# Side-chain swaps in a nanobody against a Collinsella PH domain-containing protein

Target, a PH domain-containing protein from Collinsella: MDLTRIDNNTLLFQDKGSGRFKDVKVYPNRIEVLKKGTFGGKHTEIVYLKDITGINRIKGCDVFLRNRLLTACVFSLSSRAKAQEFVNALNMVM

Starting nanobody, numbered sequentially along the chain: EVQLVESGGGLVQPGRSLTLSCAASGFTISNSLMGWYRQAPGKQRELVAAINKNYTLYADSVKGRFTISRDNAKNSIYLQMNSLRPEDTALYYCARIVIDPDGDVYHVWGQGTQVTVSS

In silico complex, binder last:
Amino acid sequence: MDLTRIDNNTLLFQDKGSGRFKDVKVYPNRIEVLKKGTFGGKHTEIVYLKDITGINRIKGCDVFLRNRLLTACVFSLSSRAKAQEFVNALNMVM
Amino acid sequence: EVQLVESGGGLVQPGRSLTLSCAASGFTISNSLMGWYRQAPGKQRELVAAINKNYTLYADSVKGRFTISRDNAKNSIYLQMNSLRPEDTALYYCARIVIDPDGDVYHVWGQGTQVTVSS
Repeated sequence: MDLTRIDNNTLLFQDKGSGRFKDVKVYPNRIEVLKKGTFGGKHTEIVYLKDITGINRIKGCDVFLRNRLLTACVFSLSSRAKAQEFVNALNMVM
Repeated sequence: EVQLVESGGGLVQPGRSLTLSCAASGFTISNSLMGWYRQAPGKQRELVAAINKNYTLYADSVKGRFTISRDNAKNSIYLQMNSLRPEDTALYYCARIVIDPDGDVYHVWGQGTQVTVSS
């Protein structure tokens, strides 16, 4: 057919997360996170990378990103090593 | 016309090494996001390694064994595969990964080169 097509599902990074974060995945255009809700249910949140203006810092297992509203988004990874890998995946595509 | 041509695949024994090459034409790789993918029979195509101007990235299954590199003068990327295992057996694809301003992700694929790791 053709050699070019849309494929938004290349997985660049995955980690089980910590705390409320039960799965953290990075794709080239977005972060998908599975979070545990108040009543025990889980839900997926999507953060599109076009809405992220920068990486503020890593603190322990937590990564702080800045969105277009100049507020921080926090992601809790399972280890400092995984937090660094998460940042590396973001730097690949941002 | 944009084109990617892989080479270097073959049949090798476990523990041995191979180097894959990908020559690009129709665009300049120096500022492009490029990757190596692989697809084993019955499995989905998966990213193995990626490289852009400043960074490299590896799938967990190949960290420490595979190295992606770029030669801007030859407009080519490479995959050095060391300590090969039977589970590395797959069709390996070179790709350009394009993220447009709307956030859609496109790939330009090569035709693939087969790597078979077997006793």

All structures and binding effects here are computed rather than measured, and may be mistaken.

## CDR3 and CDR1 at the target's loops and helix

The first mutant carries V105->I in CDR3. V105 lies against target D7, N8, P28 and N29, and its backbone hydrogen-bonds to D7 and N8. The mutant complex is predicted to be far looser than that of the starting design, which remains the current lead. No reliable binding pose emerges, suggesting that these loops leave little room for an extra carbon.

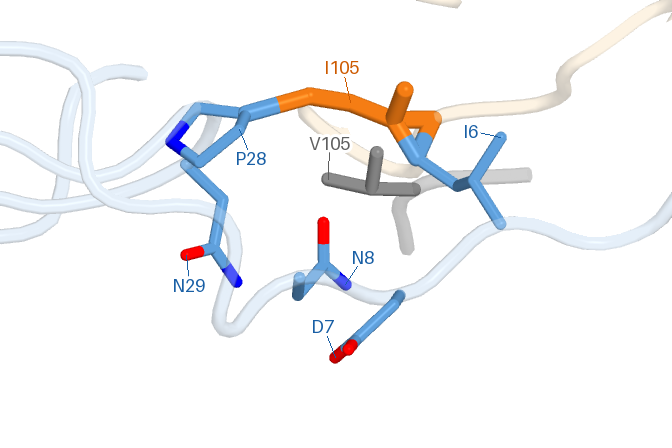
V105->I beside target I6, D7, N8, P28 and N29, with the old side chain gray, the new one orange and target residues blue. The close-ups each come from a single predicted structure, whose polar contacts are dashed; only those that persist from model to model count as bonds in the text.

L33->V shortens a CDR1 residue that rests on target M92. When it is introduced, predicted binding holds about steady, and the swap is not kept. Valine still reaches M92, while binder L57 trades its contact with M92 for target L12, so hydrophobic burial may change little overall.

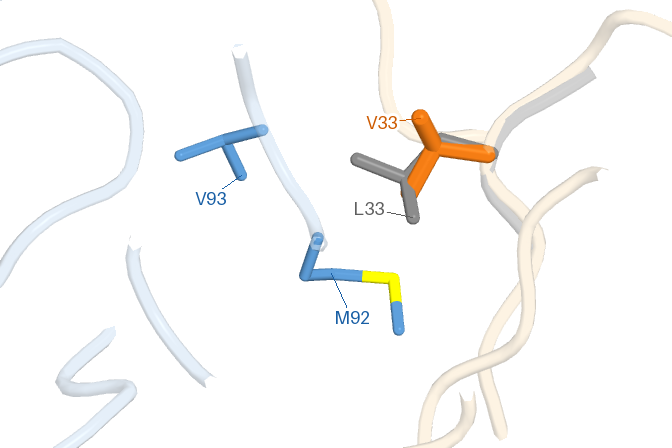
L33->V beside target M92 and V93.

The next mutant combines T56->I, G103->Y, D104->N and V105->A. The backbones of T56 and G103 hydrogen-bond to target N88 and N29, respectively; D104 grazes target I6 and N8, and V105 sits between the loops as before. This variant is expected to associate more readily and becomes the current lead.

Y103 now spreads over target N29, L49, K50 and M94, and N104 lies on target I6 and hydrogen-bonds to N8. A105 keeps the backbone bonds and the contact with target P28, whereas I56 only brushes target M92. Binder Y55 gains a hydrogen bond to target N91 as binder N52 loses one. The ring at 103 plausibly buries surface that glycine leaves open, but this mutant cannot assign credit among its swaps.

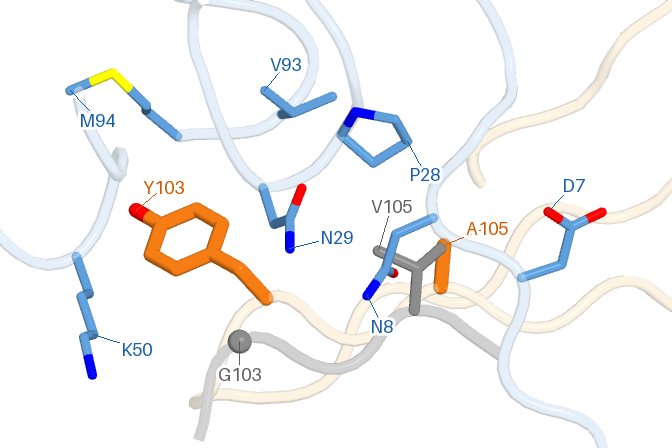
V105->A and G103->Y among target D7, N8, P28, N29, K50, V93 and M94.

H107->N replaces a CDR3 histidine that leans on target D7 and hydrogen-bonds to T10. With this swap, the nanobody is predicted to be an essentially unchanged partner, and histidine stays. Asparagine only skims target R5, D7 and T10, which implies that the histidine's contacts contribute little net stability.

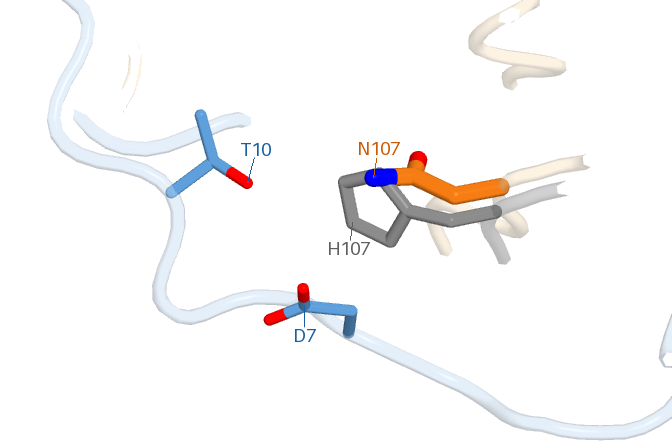
H107->N beside target D7 and T10.

## CDR2 and CDR3 across the binding surface

I56->L, I99->L, N104->L and Y106->F are made together. I56 grazes target M92, I99 rests on target V93, N104 engages target I6 and N8, and Y106 lies along target M1, R5 and I6. The complex is predicted to be much looser, and the swaps are dropped. No dependable pose is available to show why. Leucine at 104 cannot make a side-chain hydrogen bond, but altered branching at 56 or 99, or the missing hydroxyl at 106, could also matter.

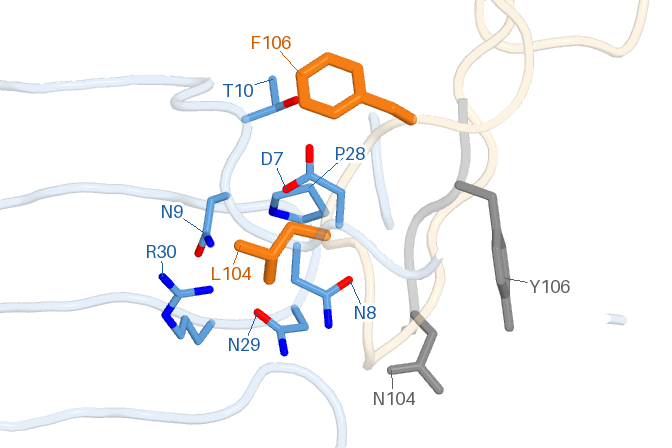
Y106->F and N104->L laid onto the earlier design's pose, near target D7, N8, T10, P28 and N29.

L57->I moves a branch point in CDR2, where leucine touches the target helix at N88, A89 and M92. Modelled binding improves, and this mutant becomes the current lead. I57 retains N88 and M92 and reaches L12 on a target strand in place of A89. Its shape may better fit the hydrophobic surface where helix meets strand.

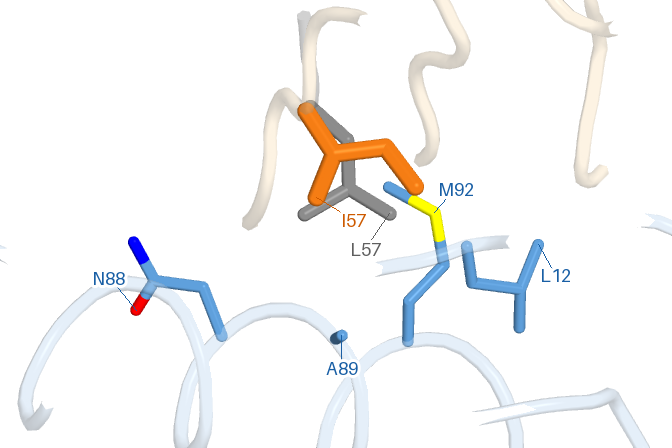
L57->I among target L12, N88, A89 and M92.

I56->F is paired with Y103->T. I56 lies at the fringe of target N88 and M92, while Y103 covers target N29, L49, K50 and M94. The variant is expected to associate far less readily and is set aside. It has no credible pose. Threonine is too short to span the tyrosine's patch, a plausible cause, although this pair alone cannot exclude an effect of F56.

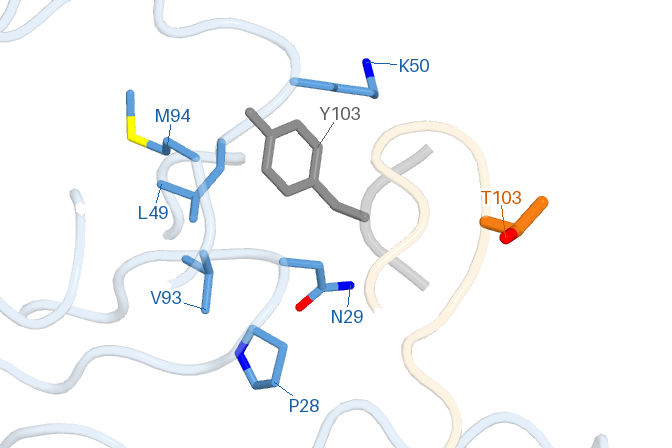
Y103->T laid onto the earlier design's pose, near target P28, N29, L49, K50, V93 and M94.

## CDR3 along the target's N-terminal segment

A105->V restores the starting residue where alanine touches target P28 and makes backbone hydrogen bonds to D7 and N8. The swap makes the nanobody a looser partner in the prediction, so alanine stays. Valine keeps those bonds and adds packing against D7, but binder N104 loses its hydrogen bond to target N8, and binder N52 its bond to the target M92 backbone. Extra bulk here seems to disturb the fit elsewhere, consistent with the isoleucine result.

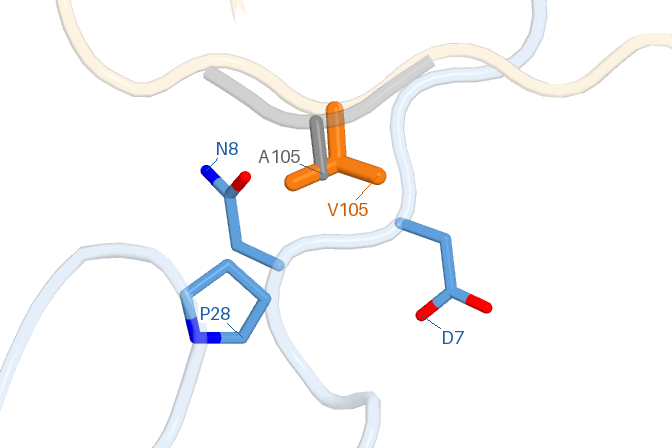
A105->V beside target D7, N8 and P28.

Y106->P alters the adjacent residue, which rests on target I6. The predicted complex is far looser than with the current lead, which is retained. No pose can be assigned with confidence. Proline removes the aromatic ring and restricts the backbone, and so may also upset the pairing of binder A105 with target D7.

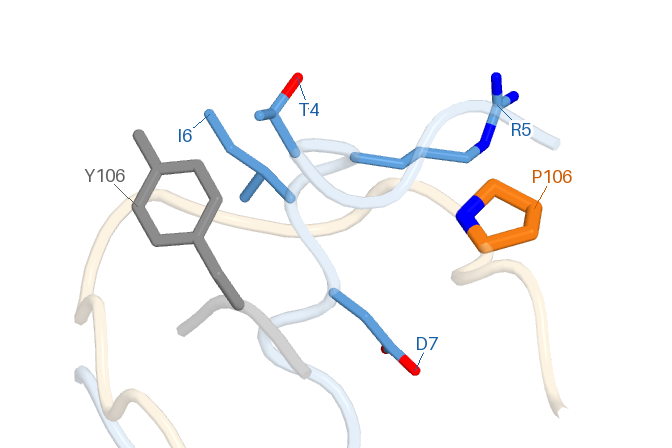
Y106->P laid onto the earlier design's pose, beside target T4, R5, I6 and D7.

## CDR2 and the surroundings of target M92

A50->F enlarges a small CDR2 residue in contact with target M92. When it is introduced, computed binding declines sharply, and the swap is discarded. The ring lies on target T10 and L12 instead, and the pose shifts. Binder L47 leaves target T10, and binder I57 leaves target L12 and N88. Phenylalanine probably acts as a wedge where alanine allows close approach.

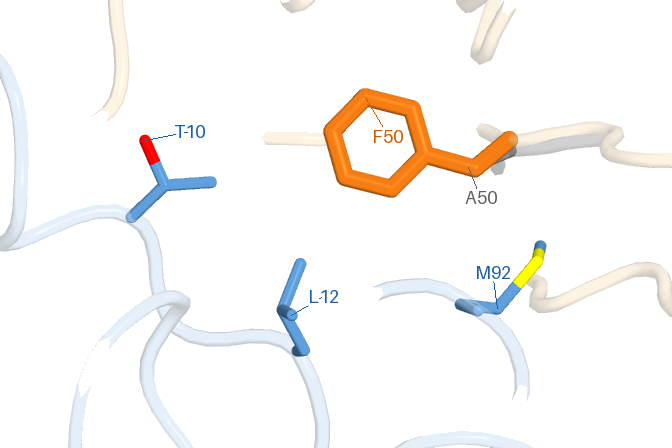
A50->F among target T10, L12 and M92.

K53->R exchanges basic residues at a CDR2 position with no consistent target contact. The variant is expected to associate about as readily as the current lead and is not adopted. Arginine likewise finds no lasting partner, which, with the charge conserved, probably explains the result.

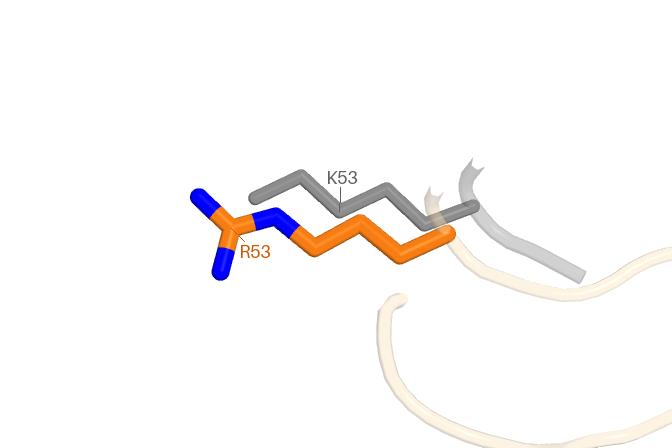
K53->R, with no target residue close enough to be drawn.

N52->M replaces an amide that both touches target M92 and hydrogen-bonds to its backbone. With methionine here, the nanobody is predicted to be a much looser partner, so N52 is kept. Contact with M92 survives, but the hydrogen bond disappears, as do those from binder Y37 to target T10 and binder Y55 to target N91. Asparagine may hold the helix in register in a way that a longer, nonpolar chain cannot.

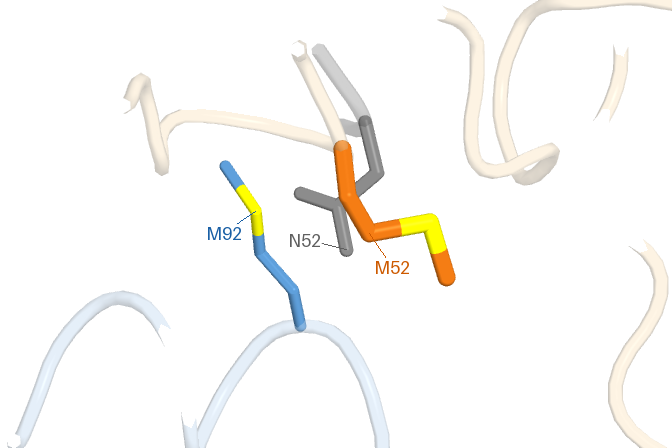
N52->M beside target M92.

## The three CDRs at the helix and flanking loops

I57->Y is combined with Y106->L. I57 bridges target L12, N88 and M92, and Y106 lies on target I6. The complex is predicted to be far looser, and neither swap is carried forward. No trustworthy pose results. Tyrosine may crowd the junction of helix and strand, or leucine may cover I6 poorly; the two cannot be separated.

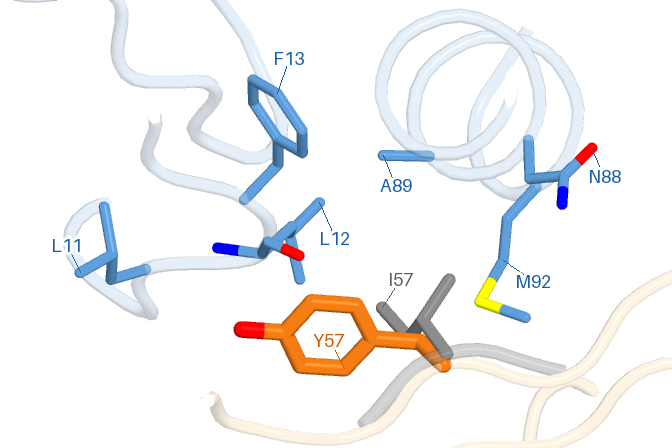
I57->Y laid onto the earlier design's pose, near target L11, L12, F13, N88, A89 and M92.

I29->V and L33->I both fall in CDR1, where I29 has no persistent target contact and L33 touches target M92. When they are introduced, predicted binding improves, and the mutant becomes the current lead. V29 remains out of steady contact, I33 still touches M92, and binder N52 regains its hydrogen bond to the target N91 backbone. A subtle repacking near the helix is plausible, but either swap could be responsible.

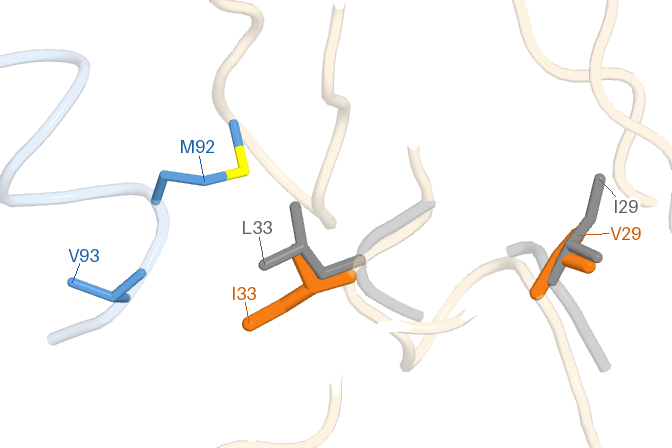
L33->I and I29->V, with target M92 and V93.

I56->F is next made alone, at a position that just brushes target N88 and M92. This variant is expected to associate about as readily as the current lead, which keeps I56. Phenylalanine makes the same marginal contacts. Its tolerance points to Y103->T as the likelier cause of the earlier pair's decline, although CDR1 now differs.

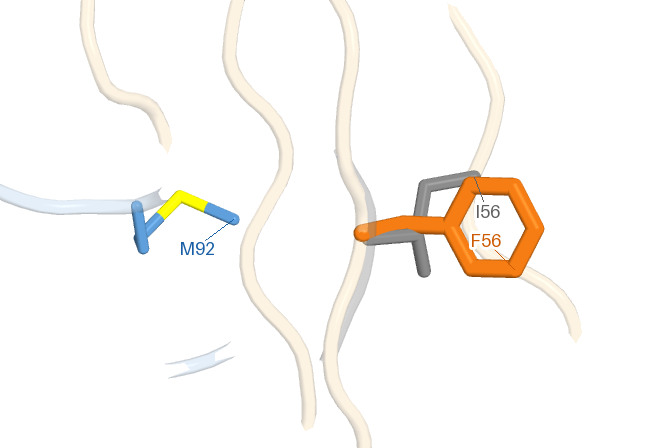
I56->F beside target M92.

Another mutant combines I57->L, I99->V, Y103->G and A105->G. I57 contacts target L12, N88, A89 and M92, and I99 contacts target V93. Y103 covers the patch around target L49, while A105 engages target D7, N8 and P28. These swaps make the nanobody a far looser partner in the prediction, and all are dropped. No reliable pose remains. Trimming CDR3 probably removes packing, and the glycines may make the loop costlier to order, but no single cause is isolated.

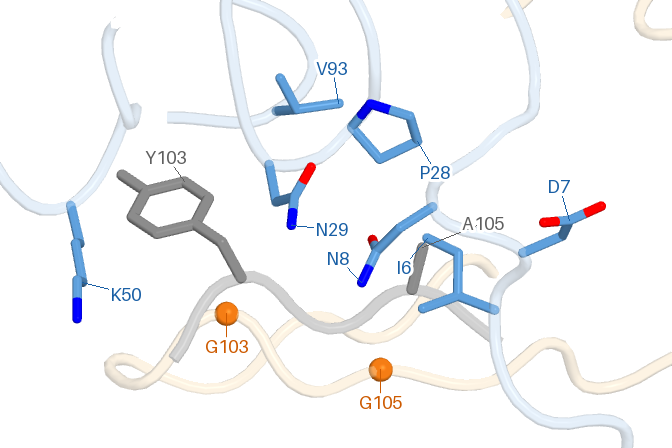
Y103->G and A105->G among target I6, D7, N8, P28, N29, K50 and V93.

## The interface as a whole

The best design carries I29->V, L33->I, T56->I, L57->I, G103->Y, D104->N and V105->A. It is predicted to bind far better than the starting nanobody, with a confidently modelled interface.

Its sequence is: EVQLVESGGGLVQPGRSLTLSCAASGFTVSNSIMGWYRQAPGKQRELVAAINKNYIIYADSVKGRFTISRDNAKNSIYLQMNSLRPEDTALYYCARIVIDPDYNAYHVWGQGTQVTVSS

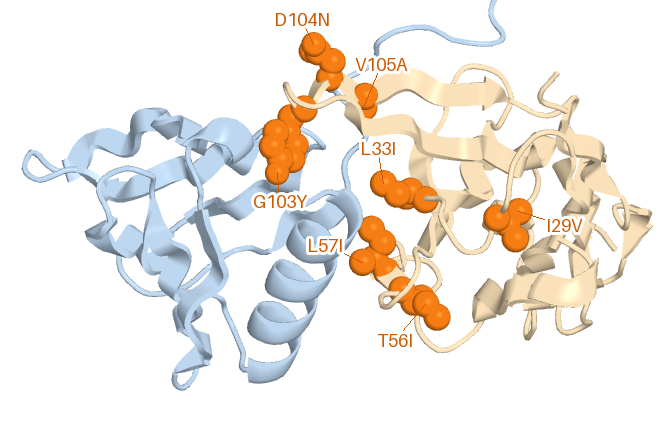
The final complex, with the target pale blue, the binder pale orange and side chains that differ from the start shown as orange spheres.

On the target helix, the predictions favor compact hydrophobic side chains around M92: isoleucine at binder position 57, alanine at 50 and a branched aliphatic residue at 33. They also favor asparagine at 52, which hydrogen-bonds to the helix backbone. Binder Y55 engages target N88 and N91, framework Y37 and L47 cover target T10, and framework D60 and K63 form salt bridges with target K82 and E85, though no swap tests these positions.

On the target loops, the predictions favor alanine at binder position 105, with its backbone paired to target D7. Combined swaps also support tyrosine at 103, and the best design retains I99, N104 and Y106, whose individual side-chain contributions are less certain. Binder positions 53, 56 and 107 tolerate the single swaps tried. The predictions argue against added bulk at 50 or 105, methionine at 52, proline at 106 and, probably, removal of the ring at 103.